Mutating a minibinder against a beta helix protein

The target was a right-handed beta helix domain-containing protein from Pseudonocardiaceae, possibly just one domain of it.

Target sequence: MAQHFKDLTAVTIEDIVIDTAGDGLVLENCRDVTIARVTINTCDGDGIRLIGCTGVTIVDCAVYGYDTGSVADGTFRYRTPWPQGGIKVLASSDVTVSAVVLEHCQGLVLDTVDDVRVRGLSMTDICGVPLTLRGKGRRLDLAEIDVCNVMSGPRAVQPDRVPAERPDQCGQCGNDDQEGDRVRQCA

Starting binder: MARRRVRIPRITITPSDDDGGYNVRITNLRRDPDLTPSDFLAVEDEDGNPVPVSIEIDTIEAAAD

The two are predicted to dock like this:
Amino acid sequence: MAQHFKDLTAVTIEDIVIDTAGDGLVLENCRDVTIARVTINTCDGDGIRLIGCTGVTIVDCAVYGYDTGSVADGTFRYRTPWPQGGIKVLASSDVTVSAVVLEHCQGLVLDTVDDVRVRGLSMTDICGVPLTLRGKGRRLDLAEIDVCNVMSGPRAVQPDRVPAERPDQCGQCGNDDQEGDRVRQCA
Amino acid sequence: MARRRVRIPRITITPSDDDGGYNVRITNLRRDPDLTPSDFLAVEDEDGNPVPVSIEIDTIEAAAD
């Protein structure tokens, strides 16, 4: 089940598995939180999202995106709405990401952050660009990053051009055909 | 299109002088003529527009088989 924590201080979240169709673990306005050995499986949301937090350590965690197509009946592929980040850090400071695996999601997004340290981040089959820095930020030190990805073809592919979606569609990033071919796009 | 494996040993990002942009240093990146920083790093303002980025890359030779 999705977990949304607000206004917590000095908390450890550990040793859980979250299976959800939306955001996995959301921390809003939290301070001094450790997230350890948490696995999130999601198709339509951020695996871990930090909003306005200070002093958060994410260690030994994994985010796995999955395709929500109806495997049991085999009739449809659903497309995941955007954005779907592996880890999205917004308006936060003093964040450590260590020994983390992100797979089939939008990688690491740092939006308006200070004092972020990455030590060991493995990213596989990331939709779009594995690392995004958005907004103002400083003192970012990202190390030991491994990417195993289809690197973007033409740099003209724009990830923010998501077509209007019917409510029953959810799938991996960019399952639509574009430009005359069926091409996976992450928007 | 096949997956590619890329190891990025270290990226350090600091603001440039004033509020205008960023200095990005990528250290010990294995040389790959088909790889550019935009393949793995996007730097944007709050509205999703590109910002000025000064990128310095210390590359190393790819290991021979």

All structures and binding outcomes here were computed, and none was measured in the lab.

Against the starting design, R3H was predicted to leave a poorer binder. The binder's Arg3, in a loop, had formed a salt bridge with the target's Asp125 and rested against Cys148 and Asn149. Histidine kept only the Asn149 contact, probably because it is shorter and mostly uncharged. The starting design remained the incumbent, the best so far.

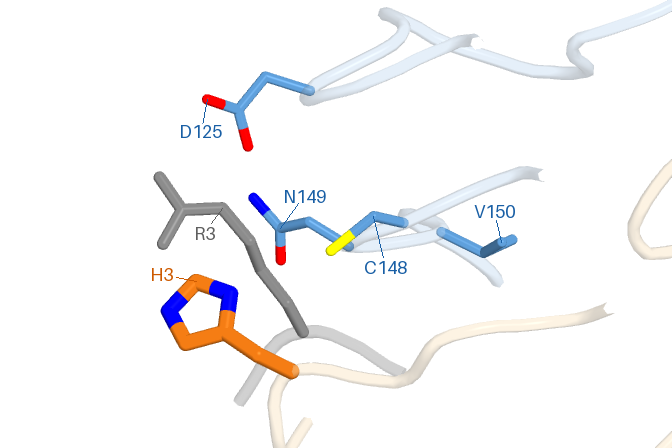
R3H near the target's Asp125, Cys148 and Asn149, with the old side chain in gray, the new one in orange and target residues in blue. Throughout, dashed lines are the polar contacts of just the one model drawn; the text follows the consensus of the predictions, so the two can differ.

Benchmarked against the incumbent, the R4D+I11R+Y22F+E44D candidate ranked far lower for predicted binding. It could not be placed reliably on the target, so its contacts were unknown. All four original binder residues had hydrogen-bonded to the target's backbone: Arg4 to Asn149, Ile11 to Leu142, Tyr22 to Gly135 and Gly137, and Glu44 to Leu133 and Gly135. Phenylalanine lacks tyrosine's hydrogen-bonding hydroxyl, but no single mutation could be blamed.

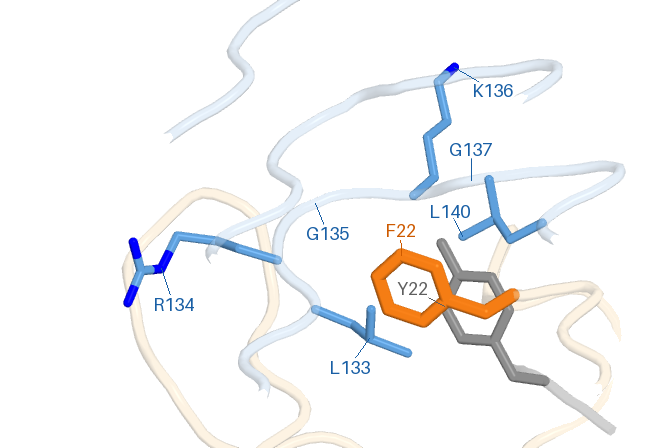
Y22F with the target's Leu133, Gly135, Lys136 and Gly137.

What P9K did, basically, was boost predicted binding. Position 9, in the binder's first strand, had a backbone hydrogen bond to the target's Glu144 either way. Proline lacks an amide hydrogen and fits strands poorly, so replacing it may have let this strand pair more regularly. The binder's Ile8 gained a backbone bond to Glu144, and its Arg4 and Leu35 engaged the target's Val150, although side-chain contacts with the target's Ile145 and Lys136 disappeared. This candidate became the incumbent.

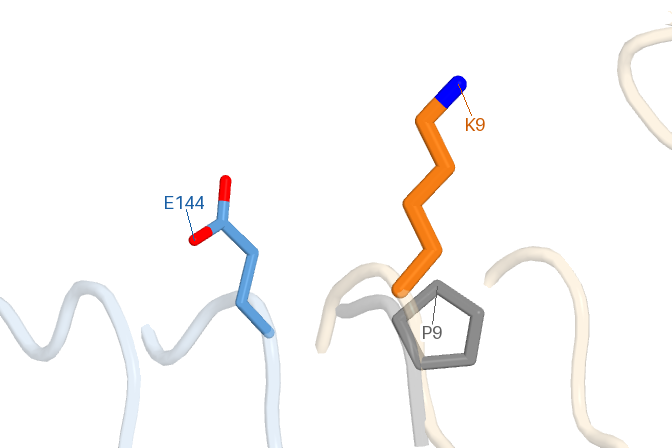
P9K beside the target's Glu144, with the old binder laid onto the new pose.

R5H+R10K+D39S+E46D was expected to weaken binding greatly. In the binder's first strand, His5 touched the target's Cys148 but lost arginine's salt bridge to Asp146, while Lys10 preserved the bridge to Asp141. In the binder's loops, Ser39 lost a backbone hydrogen bond to the target's Ser152, and Asp46 sat near the target's like-charged Asp111. Any of these costs could have contributed, and the candidate was dropped.

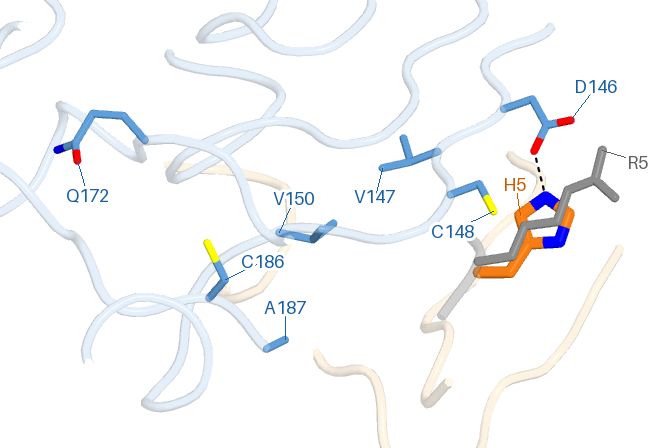
R5H with the target's Asp146, Val147 and Cys148.

Set against the incumbent, K9R+Y22R+R30Q+V43F was modelled as a much weaker binder. The clearest change was in the binder's second strand, where Arg22 still bonded to the target's Gly135 but lost tyrosine's contacts with Leu133 and Gly137. A flexible, charged chain may be a poor substitute for a ring there, though it was not tested alone. The binder's Arg9 and Phe43 retained their predecessors' contacts, and position 30 made no lasting ones.

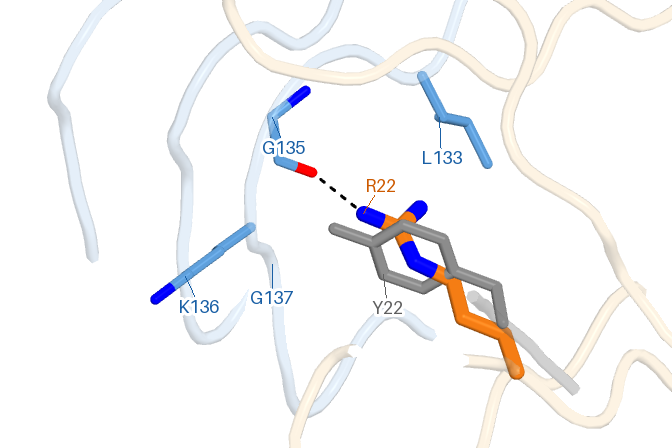
Y22R with the target's Leu133, Gly135 and Gly137.

Swapped into the incumbent, A2P+V43I+E44Y+A64P boosted computed binding. In the binder's fourth strand, Ile43 lay against the target's Leu133, as valine had. Tyr44 gave up a salt bridge with the target's Arg134 but lay against both Thr132 and Arg134, keeping the backbone bonds to Leu133 and Gly135. Larger nonpolar surfaces may have covered this patch better. Neither proline, each near an end of the binder, made steady contact. The credit could not be divided, and all four mutations were carried forward.

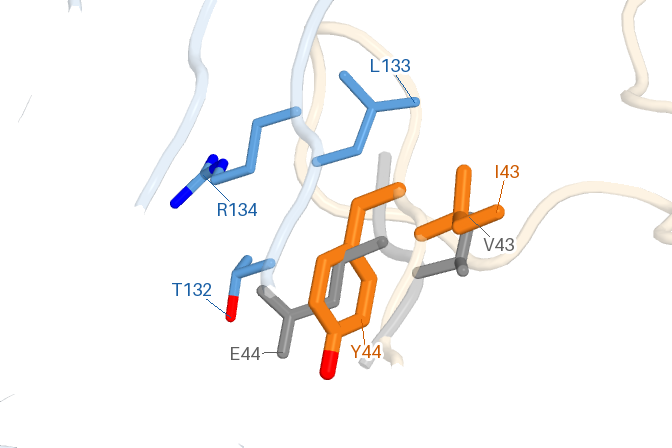
E44Y and V43I with the target's Thr132, Leu133 and Arg134.

Against that new incumbent, R31I was predicted to give a better binder. Position 31, in the binder's third strand, had no lasting contact with the target before or after, so the interface did not explain the gain. Isoleucine favors strands and may have steadied the binder's own fold. The mutation was kept.

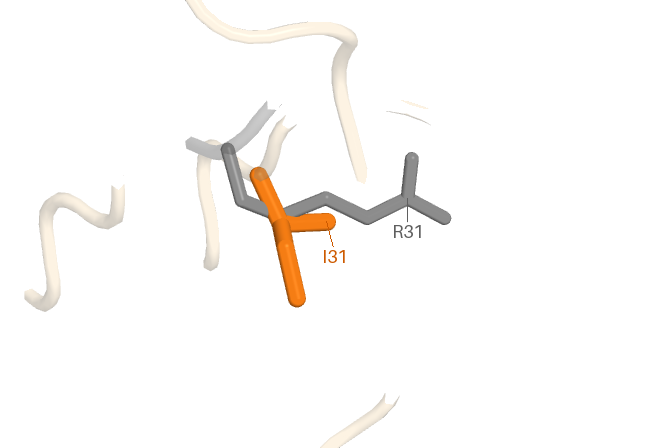
R31I, with no target residue close enough to be drawn.

The I8V candidate ranked about equally with the incumbent for predicted binding. In the binder's first strand, Val8 retained the backbone hydrogen bond to the target's Ile145 but not the one to Glu144. Both side chains are hydrophobic and branch close to the backbone, which probably made them similarly comfortable in a strand. Ile8 stayed.

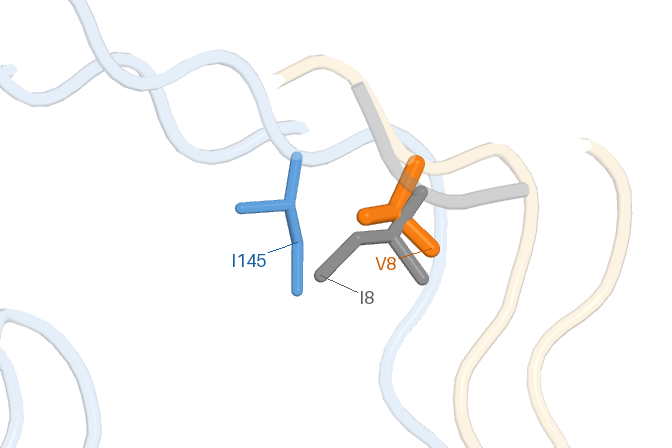
I8V beside the target's Ile145.

K9L sharply reduced predicted binding. Leu9 lost lysine's backbone bond to the target's Glu144, and the binder shifted. Its Arg4 let go of the target's Asn149 and Val150 and moved to Asp146, Val147 and Cys148. The earlier gain at position 9 thus seemed to involve more than removing proline. Lysine's charge might suit the acidic neighborhood, but it had shown no salt bridge, so the reason remained uncertain.

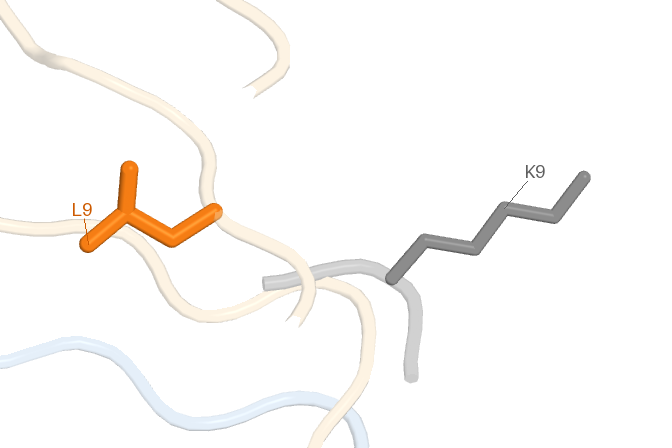
K9L, with the old binder laid onto the new pose and no target residue close enough to be drawn.

R3K+R4Y+I8T+G48V was expected to weaken binding. The binder's Lys3 lost arginine's contacts with the target's Cys148 and Asn149. Tyr4 kept a backbone bond to Asn149 and touched Arg155, but gave up hydrogen bonds to Val150 and Ser152. The binder's Thr8 held the target's Ile145 without Glu144, and Val48 made no steady contact. A looser grip by the binder's opening loop was a plausible cause, though not an isolated one.

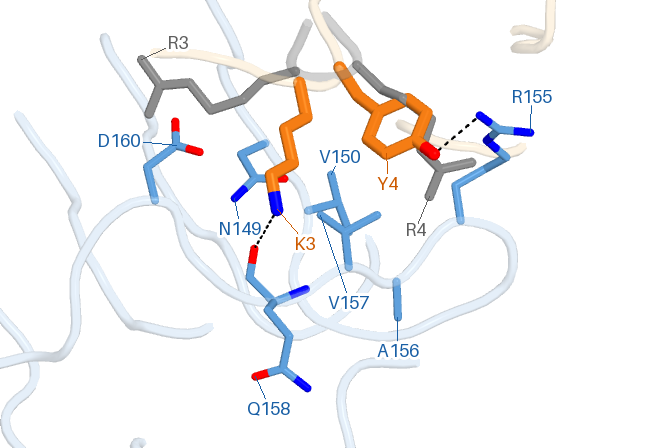
R4Y and R3K with the target's Asn149, Val150 and Arg155.

Compared with the incumbent, the I8K candidate was a far weaker binder in the prediction. The binder's Ile8 had paired with the backbone of the target's Glu144 and Ile145, whereas Lys8 held nothing steadily. The pose moved, and the binder's Arg4 lost its bonds to the target's Asn149 and Val150. Since valine had been tolerated, a hydrophobic, strand-favoring residue here probably helped keep the strands aligned.

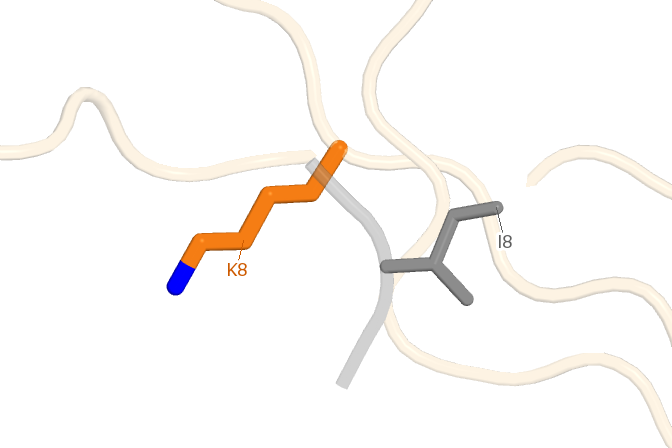
I8K, with the old binder laid onto the new pose and no target residue close enough to be drawn.

Introduced into the incumbent, F40E severely impaired modelled binding. Phe40, in the loop leading into the binder's fourth strand, had rested on the target's Pro130 and formed a backbone bond with Leu131. With glutamate, no trustworthy arrangement of the complex emerged. Aromatic rings stack well on proline, and a charge was probably a poor match for that nonpolar surface.

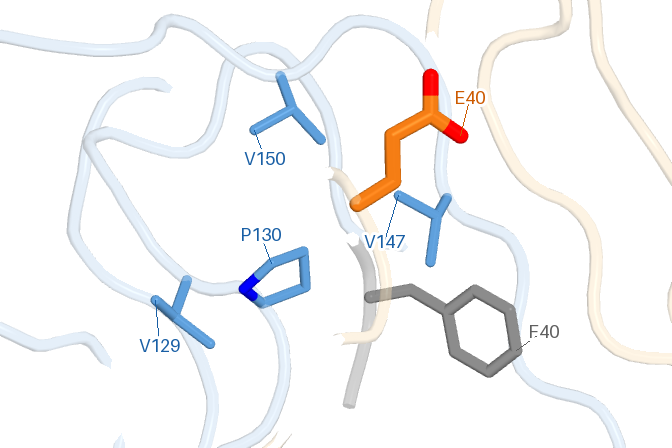
F40E with the target's Val129, Pro130, Val147 and Val150.

I11V was predicted to leave the binder essentially unchanged. Like isoleucine, Val11 in the binder's first strand both hydrogen-bonded to the backbone of the target's Leu142 and nestled against that residue. The extra methyl group appeared dispensable, but with no gain the incumbent stood.

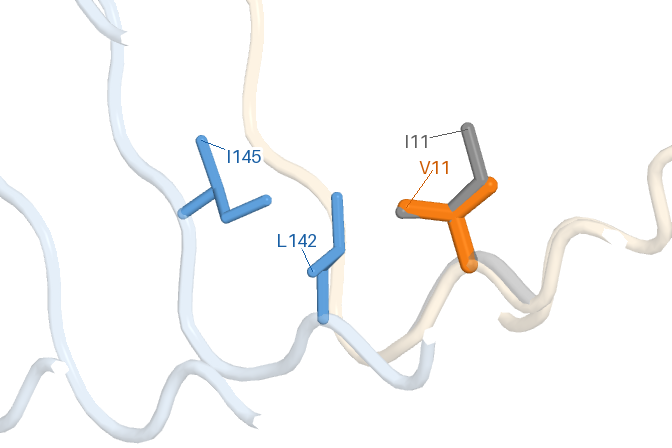
I11V with the target's Leu142 and Ile145.

Benchmarked against the incumbent, S38V ranked about level for computed binding. Serine and valine at this binder loop position both merely grazed the target's Val129. There was probably too little contact for a more hydrophobic side chain to pay off, and Ser38 was retained.

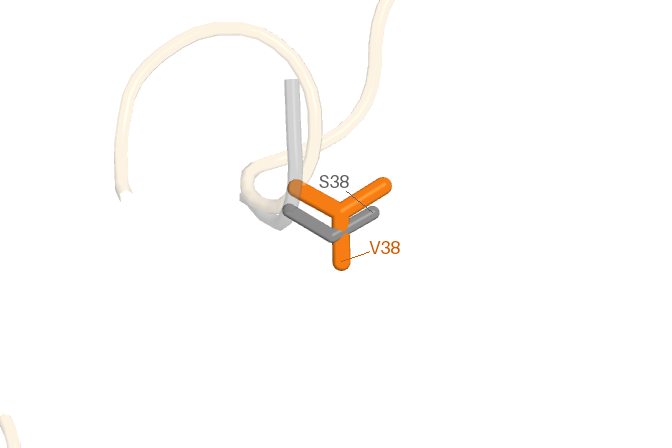
S38V, with no target residue close enough to be drawn.

What R5N did, basically, was leave predicted binding about where it was. The binder's Asn5 lost the salt bridge to the target's Asp146, stayed against Cys148 and added a hydrogen bond to the backbone of Asn149. The new bond may have offset the loss, or the bridge may have mattered little because the binder's Arg7 also paired with Asp146. Arg5 stayed.

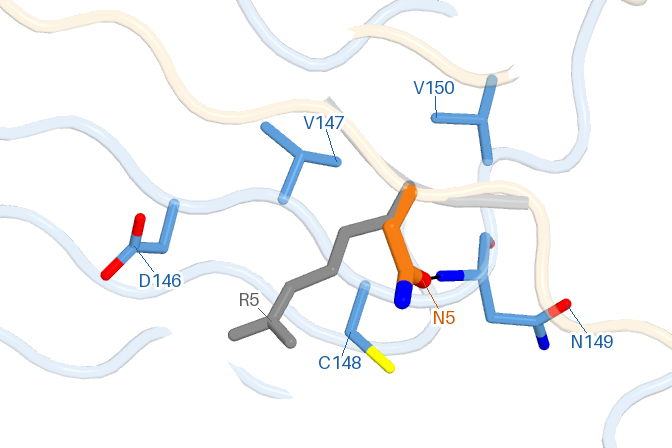
R5N with the target's Asp146, Cys148 and Asn149.

I43E was expected to weaken binding substantially. Glu43 still lay against the target's Leu133, and the binder's Ile13 and Leu41 also came into contact with that leucine, so lost contacts did not account for the drop. More likely, pressing a carboxylate against a hydrophobic side chain cost it its surrounding water with no charged partner in return.

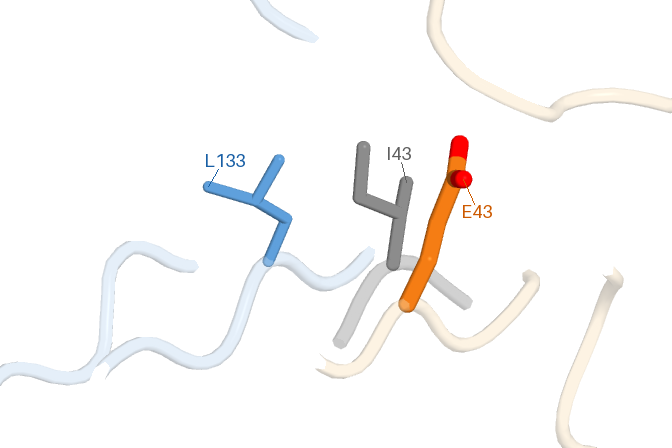
I43E beside the target's Leu133.

Set against the incumbent, I11L+T12V+Y22P+L41I was a much weaker predicted binder. The binder's Leu11 and Val12 lost their hold on the target's Leu142 and Asp141, respectively. Pro22 still touched the target's Leu133 and Gly137 but lacked tyrosine's hydrogen bonds, while Ile41 kept the contact with Leu131. The binder shifted, pulling its Arg4 off the target's Asn149 and Val150. Proline in a strand was a natural suspect, but the other mutations could have contributed.

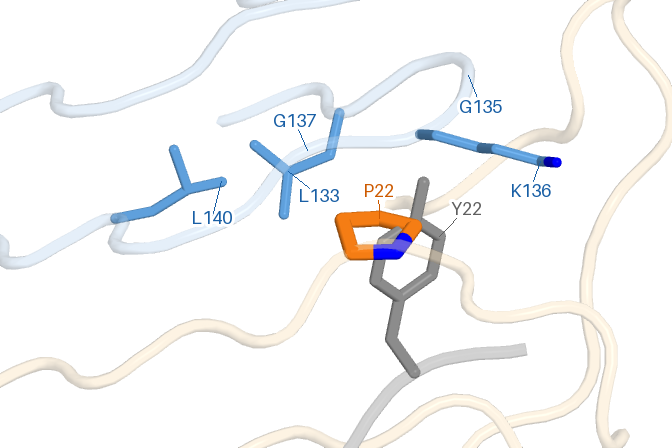
Y22P with the target's Leu133, Gly135 and Gly137, with the old binder laid onto the new pose.

Swapped into the incumbent, A42E did not appreciably alter computed binding. Glu42, in the binder's fourth strand, kept alanine's backbone bonds to the target's Leu131 and Leu133 and its contact with Val129. Neighboring side chains in a strand point opposite ways, so position 42 probably offered glutamate more water than position 43 had. The mutation was not adopted.

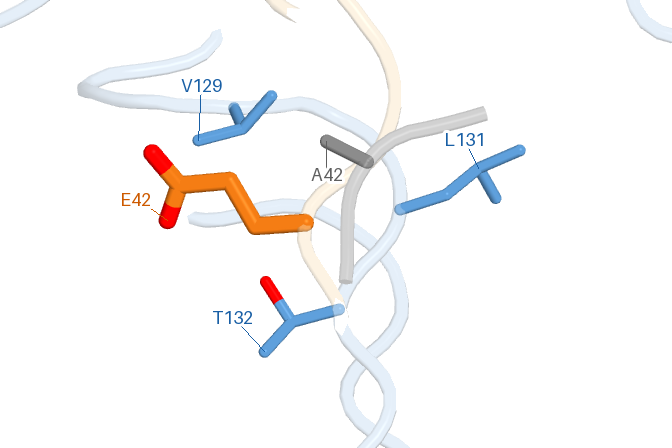
A42E with the target's Val129, Leu131 and Thr132.

The best design overall carried A2P+P9K+R31I+V43I+E44Y+A64P. It was predicted to bind far better than the starting design, and its interface was modelled with confidence.

Final binder: MPRRRVRIKRITITPSDDDGGYNVRITNLRIDPDLTPSDFLAIYDEDGNPVPVSIEIDTIEAAPD

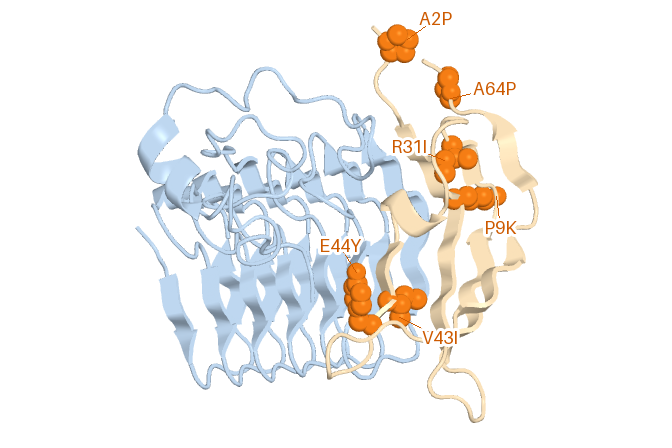
The whole final complex, with the target in pale blue, the binder in pale orange and side chains that differ from the start as orange spheres.

For this target, the predictions favored a binder that paired backbone to backbone along two stretches. Binder residues 4 to 13 ran along the target from Val150 to Leu140, and residues 40 to 44 followed Leu131 to Gly135. In the first stretch, isoleucine or valine suited positions 8 and 11, and lysine did better than proline or leucine at 9. Arginine was preferred to histidine at 3. The binder's Arg7 and Arg10 met the target's Asp146 and Asp141, while position 5 could trade its salt bridge for a hydrogen bond.

Around the second stretch, the predictions favored nonpolar surface: the binder's Phe40 on the target's Pro130, Ile43 on Leu133 and Tyr44 on Thr132, though the latter two arrived together in a larger set. The binder's Arg4 and Tyr22, both hydrogen-bonded to the target's backbone, looked worth keeping, but were only ever replaced in combinations. Away from the interface, isoleucine was favored at binder position 31, while 38 and 42 each tolerated a substitution. The clearest things to avoid were lysine at 8, leucine at 9 and glutamate at 40 or 43, each of which alone caused a large loss of predicted binding.